# An antibody Fv against an Mth938-like domain-containing protein

This site on the Mth938-like domain-containing protein poses a problem of mixed chemistry. Basic and acidic side chains lie among aromatic rings, so a binder must pair with both kinds of charge while covering nonpolar surface. All structures and outcomes here are computed, and none has been tested by experiment.

Target: MAVPKIDSYHFGMIVIDGRPYLRDVIIYPDRVEGKWWREEGHSVAPADVWEVLQSPPEVLVIGQGSAGRMEVPDETRQRLRQAGIEVIAEPTARACETYHRLCEKRRVVAALHLTC

Starting Fv: VH: EVQLVESGGGLVQPGGSLRLSCAASGFTDSKYWMHWVRKAPGKGLEWVARIRSVTLITRYADSVKGRFTISADTSKNTAYLQMNSLRAEDTAVYYCSRDDLTDDEDDIYWGQGTLVTVSS VL: DIQMTQSPSSLSASVGDRVTITCRASQDIYHDLAWYQEKPGKAPKLLIYSATSLQSGVPSRFSGSRSGTDFTLTISSLQPEDFATYYCQQQRDYPLTFGQGTKVEIK

Predicted starting complex, target first:
């Protein structure tokens, strides 16, 4: 089965495999979850990426929002690295480009914040 | 054929306690949010509490914070609402609601509700 | 907390009428809004999610729209089974607040 393809991203909306999403998403190699929710809206805690920690990809790409303001704290980065995951955190438009570059070559998960 | 069944409602005096249960059956997804929502007589719907599956992180409405505790027993597919220090204004039908996180469609399910009456 | 101001609180309408119900959010909630229908003795029923998306199994006479922080539920041609109370609920941030509700009654 082909990995999900990001068709476009704009503030507050991402189109993946022809389908629009208006809420934050996690893209797994085999599916898209359109309801990625964080307990603190501008910060990624380990609980917010729990499934990633339980089934580690090679790379986790984190879209930090349109202006890159969503934080990925050191605790979360360390937990991910301890699980053998390479973490790439970027403003969401750049994160989409990085996902596109990597998704056919490596096992990649992308967790994308679509707004501020 | 999924189903949510609330139980444990009844008549209780002010200051008393009651524990509601929400038994889930037929669900296959292990990732979900479980909510309690209530409707008081003559009033609208009010969100009360949420527990997130797996991590068990909870959230509460200010009106119940410190008095109510939401919990879950995944081995029994059951969520609970422990209600302490009950007040007359807590009188309501209490619904459990489950939001499955399996894909981009809203898989939101509701139980039938259980009545809690707080009265002298 | 995000407050949802819903109007009107009630309305009377006849079968076949176009009905419009509005909610205003106290701050930007983007598209994170749901519309529910409630009938006496029944659990709430989801009609619209993400402000504009029709839930599976809900008749196409129901539609939702958004303009900034203003949200609208429209019933294009009211049917006898549509006499109920309607609620918006914002789903952006906890607590997940509801509007006060709109009771749609037979004229």
């Amino acid at each position: 089965m082909a990995v999900p393809k990001i068709d476009s991203y704009h503030f507050g909306m991402i189109v993946i495999d022809g389908r629009p999403y208006l809420r934050d998403v996690i893209i797994y190699p085999d599916r898209v979850e359109g309801k990625w929710w964080r307990e603190e809206g501008h910060s990624v805690a380990p609980a917010d990426v729990w499934e990633v920690l339980q089934s580690p990809p090679e790379v986790l790409v984190i879209g930090q929002g349109s202006a890159g303001r969503m934080e990925v704290p050191d605790e979360t980065r360390q937990r991910l690295r301890q699980a053998g995951i390479e973490v790439i955190a970027e403003p969401t438009a750049r994160a989409c480009e990085t996902y596109h570059r990597l998704c056919e070559k490596r096992r990649v998960v992308a967790a994308l914040h679509l707004t501020c | 054929e999924v189903q949510l069944v609330e139980s444990g409602g009844g008549l209780v005096q002010p200051g008393g306690s009651l524990r509601l249960s929400c038994a889930a059956s037929g669900f296959t997804d292990s990732k979900y949010w479980m909510h309690w929502v209530r409707k008081a007589p003559g009033k609208g719907l009010e969100w009360v509490a949420r527990i997130r599956s797996v991590t068990l992180i909870t959230r509460y409405a200010d009106s119940v914070k410190g008095r109510f505790t939401i919990s879950a027993d995944t081995s029994k597919n059951t969520a609970y609402l422990q209600m302490n220090s009950l007040r007359a204004e807590d009188t309501a039908v209490y619904y459990c609601s489950r939001d499955d996180l399996t894909d981009d469609e809203d898989d939101i399910y509701w139980g039938q509700g259980t009545l809690v009456t707080v009265s002298s | 907390d995000i407050q949802m101001t819903q109007s009107p609180s009630s309305l009377s309408a006849s079968v076949g009428d176009r009905v419009t119900i509005t909610c205003r959010a106290s701050q930007d909630i983007y598209h994170d809004l749901a519309w529910y229908q409630e009938k006496p003795g029944k659990a709430p029923k989801l009609l619209i999610y993400s402000a504009t998306s029709l839930q599976s199994g809900v008749p196409s006479r129901f539609s939702g729209s958004r303009s900034g922080t203003d949200f609208t539920l429209t019933i294009s041609s009211l049917q006898p089974e549509d006499f109920a109370t309607y609620y918006c609920q914002q789903q952006r941030d906890y607590p997940l607040t509801f509007g006060q509700g709109t009771k749609v009654e037979i004229k």

H: and L: mark the binder's heavy and light chains, numbered sequentially rather than by an antibody scheme; unprefixed residues belong to the target. Each mutant is built on the reference, the best design so far, and compared with it.

## CDR-H3 and the contacts around Trp37

According to the structural model, swapping H:Leu101 to Pro and H:Asp103 to Thr increases binding. The leucine packs on Lys35, whereas proline only grazes Glu33 to Lys35. Position 103 stays peripheral, shifting from Val32 and Gly34 toward Arg19, and H:Arg59 gains a salt bridge to Glu40. Proline may stiffen the loop, but the effects cannot be separated. Both swaps enter the reference.

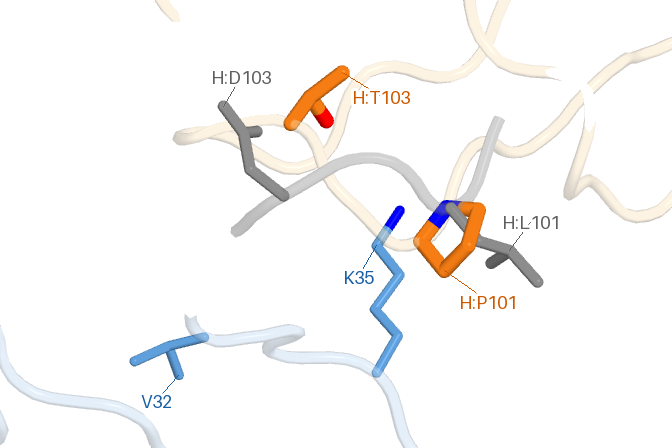
H:Leu101 to Pro and H:Asp103 to Thr near Val32 and Lys35, with old side chains gray, new ones orange and target residues blue. The close-ups each come from a single predicted structure, whose polar contacts are dashed; the text follows the consensus of the predictions, so the two can differ.

The H:Trp33 to His mutant is set against the reference, and its predicted binding is inferior. Tryptophan covers both Lys35 and Trp37; the smaller ring reaches only Trp37. H:Asp99 also stops packing on Lys35, and H:Asp104 loses a backbone hydrogen bond with Arg19. The broad indole probably helps organize this patch, and it stays.

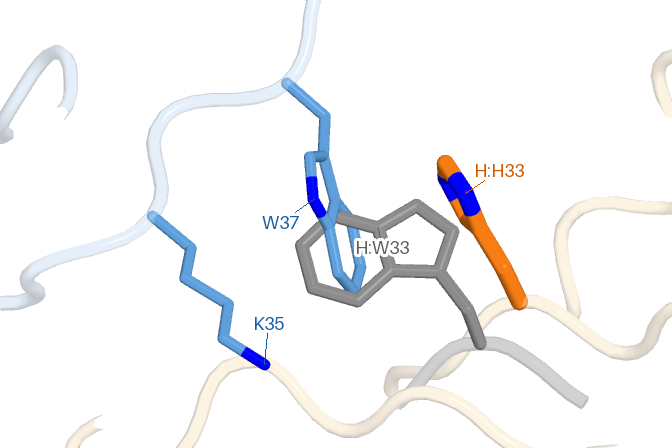
H:Trp33 to His beside Lys35 and Trp37.

If H:Asp104 to Trp and L:Tyr94 to Phe are applied, computed binding goes down. Tryptophan trades the salt bridge and hydrogen bond with Arg19 for packing along Arg19, Pro20 and Tyr21. Phenylalanine still lies against Trp37 but lacks the hydroxyl to hydrogen-bond with it, and H:Arg52 releases the Trp37 backbone. The lost polar contacts may outweigh the packing; neither swap is kept.

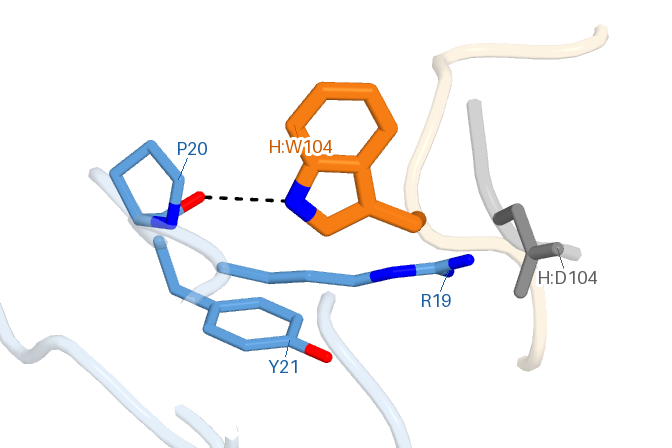
H:Asp104 to Trp beside Arg19, Pro20 and Tyr21.

## The CDR-H2 turn and the CDR-H3 loop

Once H:Val54 to Gly is made, the binder is predicted to hold the target more tightly. Valine packs on Trp50, which glycine hardly reaches. However, H:Arg52 leaves the Trp37 backbone for a hydrogen bond to the Ala47 backbone and a salt bridge with Glu51. A smaller, more flexible residue may let the loop settle against this helical surface. The glycine is carried forward.

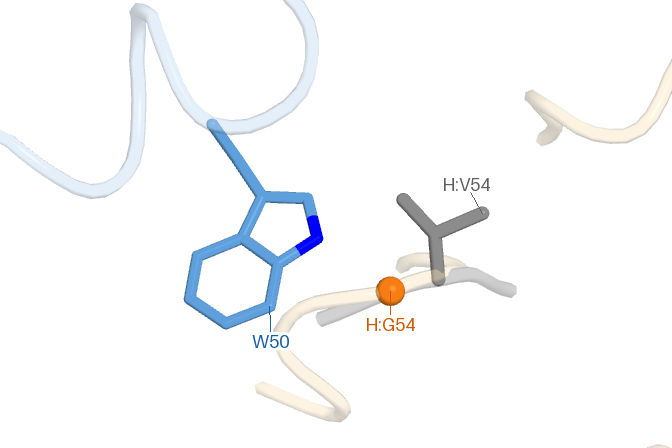
H:Val54 to Gly next to Trp50.

The mutant with H:Asp104 to Trp and L:His31 to Asn is expected to bind about as well as the reference. Tryptophan again replaces the Arg19 salt bridge with packing, here on Arg19 and Tyr21. Asparagine gives up histidine's contact with Leu22 and merely brushes Gly12. The backbone hydrogen bond to Gly34 moves from H:Thr102 to H:Pro101, and H:Thr103 leaves Val32. Gains and losses may cancel, and the reference stands.

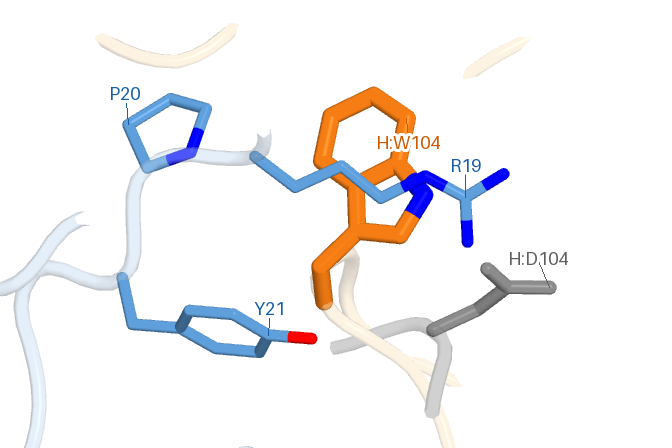
H:Asp104 to Trp with Arg19, Pro20 and Tyr21.

If H:Asp99 to Glu, H:Pro101 to Leu and H:Asp104 to Trp are introduced, the predicted verdict is improvement. The longer acid keeps the Lys35 salt bridge, while the restored leucine contacts Glu33 more lightly than proline. Tryptophan exchanges the Arg19 salt bridge for packing on Arg19 and Tyr21, and now adds a backbone hydrogen bond with Val32.

H:Thr103 takes over the Gly34 bond, and L:Asp32 and L:Ser50 settle against Arg23, though H:Arg52 lets go of Ala47. The loop seems to seat better as a whole, and no single swap can be credited on this evidence. All three join the reference.

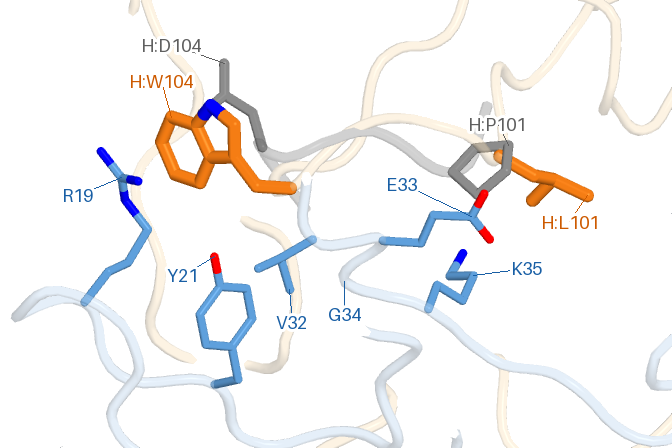
H:Asp104 to Trp and H:Pro101 to Leu among Arg19, Tyr21 and Val32 to Lys35.

## Charge pairs at Glu51, Glu39 and Lys35

According to the model, H:Arg52 to Gly, H:Ser53 to Phe and H:Asp106 to Glu together decrease binding sharply. The mutant cannot be placed reliably, so its contacts are unknown. In the reference, H:Arg52 pairs with Glu51, H:Ser53 skims that same residue, and H:Asp106 bridges Arg23 and Lys35. Lost charge, added bulk or altered reach could each be responsible. All are dropped.

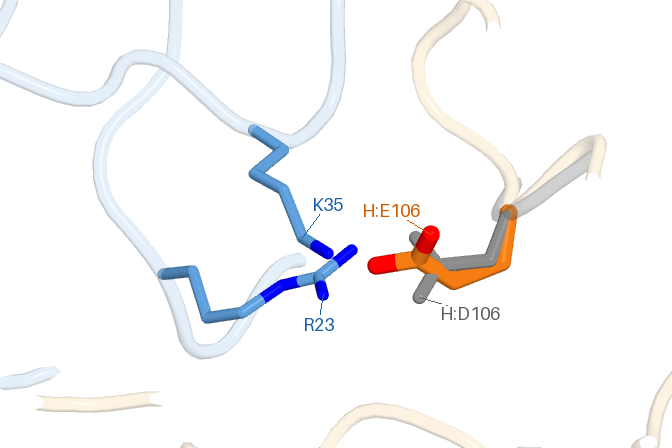
H:Asp106 to Glu near Arg23 and Lys35, with the mutant laid onto the earlier design's pose.

Set against the reference, H:Arg50 to Lys proves far inferior in predicted binding, and yields no dependable pose. The arginine forms a salt bridge with Glu39. Lysine preserves the charge, so the reach and hydrogen-bonding geometry of the guanidinium group probably matter. Arginine remains.

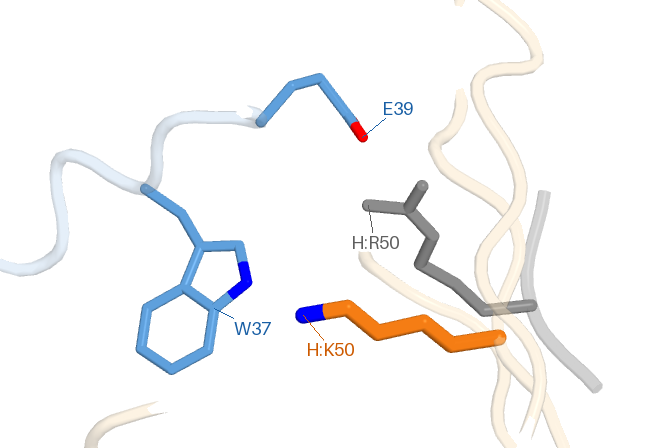
H:Arg50 to Lys near Trp37 and Glu39.

With H:Glu99 to Leu, H:Leu101 to Phe and L:His31 to Ile applied, expected binding falls steeply. Leucine cannot form the Lys35 salt bridge, phenylalanine adds only glancing contact, and isoleucine packs on Leu22 as histidine does. L:Asp32 gains a salt bridge to Arg23, but the H:Lys31 bridge to Glu51 and the H:Trp104 bond to Val32 disappear. Removing an acid beside Lys35 is a plausible cause, though not isolated. The reference is unchanged.

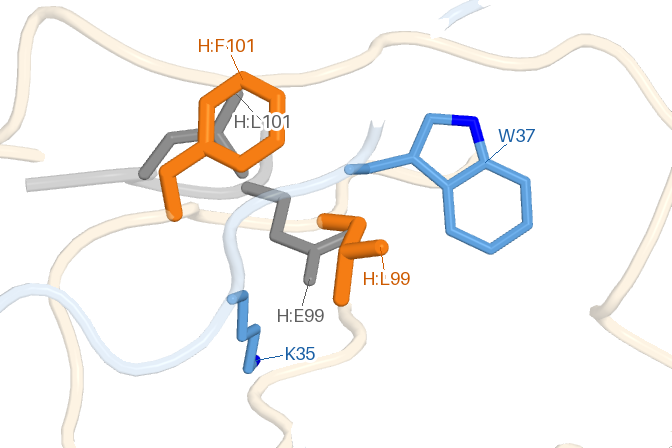
H:Glu99 to Leu and H:Leu101 to Phe near Lys35 and Trp37.

## The flanks at Trp50 and Arg23

Once H:Ser53 to Thr, H:Thr55 to Arg and L:Thr52 to Gln are in place, the modelled binder holds far more loosely. Arginine retains threonine's packing on Ala47 and Trp50, while the other swaps lose faint contacts with Glu51 and Leu22, respectively. CDR-H3 gains contacts at Arg23 and Lys35 but loses its backbone bonds to Val32 and Gly34, suggesting a shifted fit. None is retained.

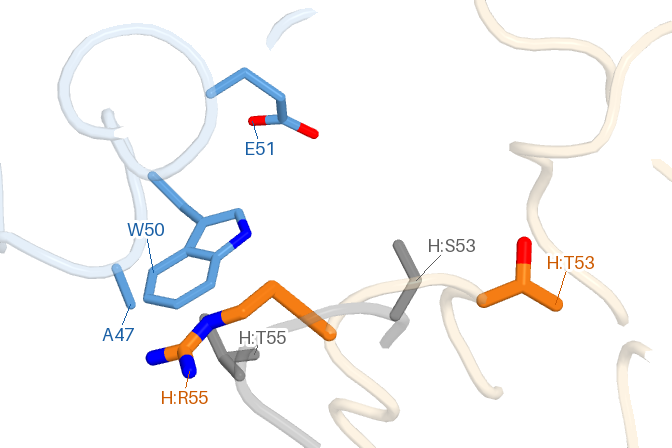
H:Ser53 to Thr and H:Thr55 to Arg beside Ala47, Trp50 and Glu51.

The mutant with L:Tyr49 to Phe and L:Ser50 to Gly is predicted to bind less avidly than the reference. Either ring at framework position 49 only grazes Arg23. Glycine, however, forfeits serine's hydrogen bond and packing there; L:Asp32 also leaves Arg23, and L:Gln91 loses its hydrogen bond to Lys35. The missing serine is the likelier cause, and both swaps are set aside.

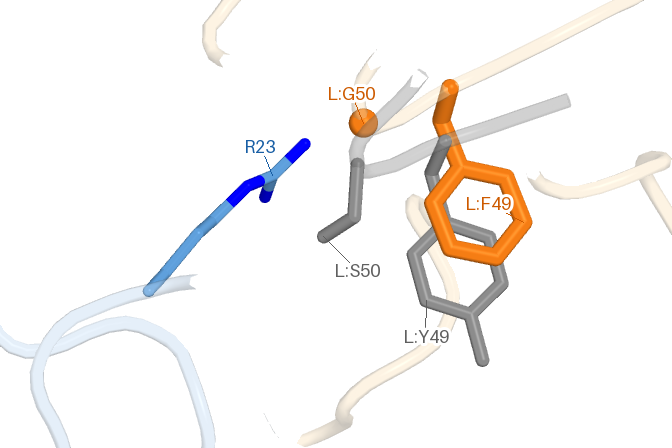
L:Tyr49 to Phe and L:Ser50 to Gly beside Arg23.

If H:Ile57 to Lys is introduced, the computed verdict is impairment. Lysine packs on Glu39 as isoleucine does, but forms no salt bridge despite its charge. Elsewhere H:Glu99 gains packing on Lys35 and L:Ser50 loses it on Arg23. Glu39 already pairs with H:Arg50 and H:Arg59, so another cation may be surplus. Isoleucine stays.

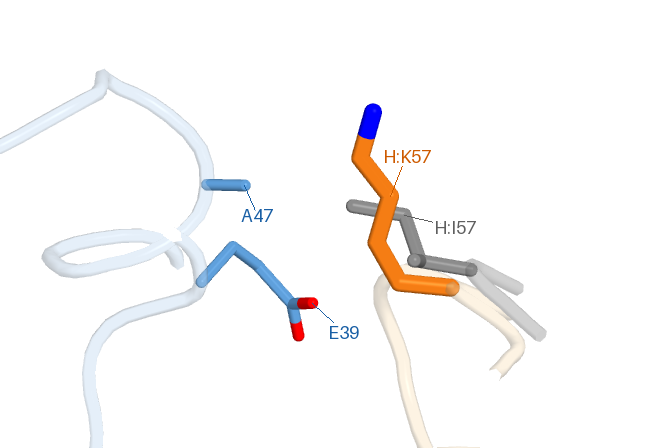
H:Ile57 to Lys near Glu39 and Ala47.

According to the model, H:Thr55 to Leu greatly decreases binding, leaving no trustworthy pose. Threonine fits against Ala47 and Trp50. Since the arginine-bearing mutant also fares badly, this spot may suit a short, branched side chain more than a longer one. Threonine is kept.

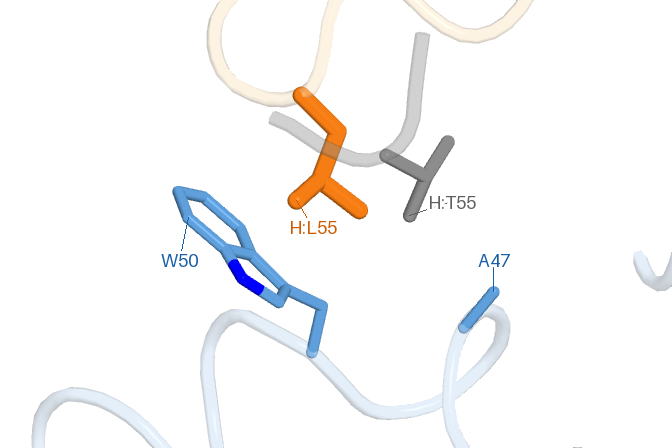
H:Thr55 to Leu beside Ala47 and Trp50.

The L:Asp32 to Tyr mutant, compared with the reference, shows far inferior predicted binding. Both residues pack on Arg23, but tyrosine brings bulk and removes a complementary charge. CDR-H3 rearranges: H:Asp100 and H:Leu101 gain contacts around Gly34 and Lys35, while H:Thr103 and H:Trp104 lose their backbone bonds. H:Thr55 also leaves Ala47. The ring may displace the whole fit, so aspartate remains.

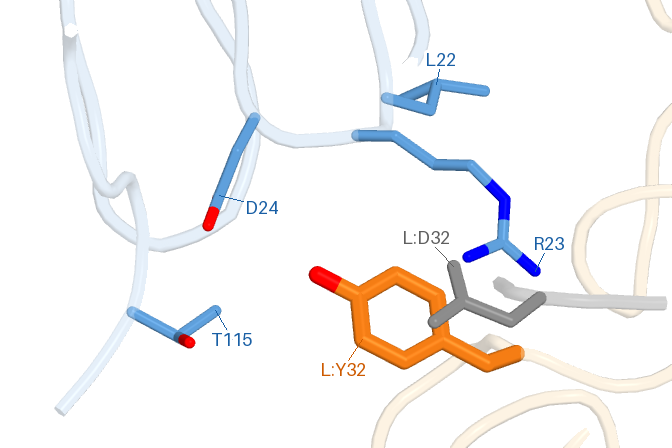
L:Asp32 to Tyr among Leu22, Arg23, Asp24 and Thr115.

## The whole interface

The best design carries H:Val54 to Gly, H:Asp99 to Glu, H:Asp103 to Thr and H:Asp104 to Trp. It is predicted to bind far better than the start, with a confidently modelled interface.

Final Fv: VH: EVQLVESGGGLVQPGGSLRLSCAASGFTDSKYWMHWVRKAPGKGLEWVARIRSGTLITRYADSVKGRFTISADTSKNTAYLQMNSLRAEDTAVYYCSREDLTTWEDDIYWGQGTLVTVSS VL: DIQMTQSPSSLSASVGDRVTITCRASQDIYHDLAWYQEKPGKAPKLLIYSATSLQSGVPSRFSGSRSGTDFTLTISSLQPEDFATYYCQQQRDYPLTFGQGTKVEIK

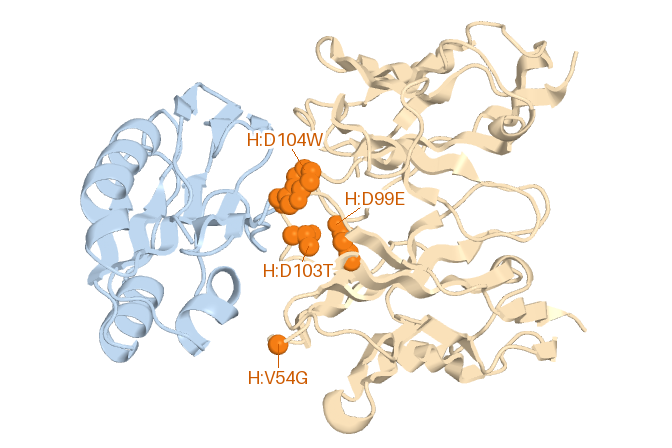
The final complex, with the target pale blue, the binder pale orange and side chains that differ from the start as orange spheres.

The predictions favor acids at H:99, H:106 and L:32 around Lys35 and Arg23, supported by hydrogen bonds from L:Ser50 and L:Gln91. The target's acids take basic partners: H:Arg50 and H:Arg59 at Glu39, H:Arg52 at Glu51, and H:Lys31 at Glu33 and Glu51.

Aromatic packing comes from H:Trp33 and L:Tyr94 on Trp37, and L:Tyr30 on Phe11 and Thr115. H:Trp104 covers Arg19 and Tyr21, and is favored in a loop that also bonds to the Val32 and Gly34 backbone. Near Trp50, the models prefer compact residues, glycine at H:54 and threonine at H:55. They disfavor added bulk at H:55 or L:32, a smaller ring at H:33, and lysine at H:50 or H:57, even where the charge looks complementary.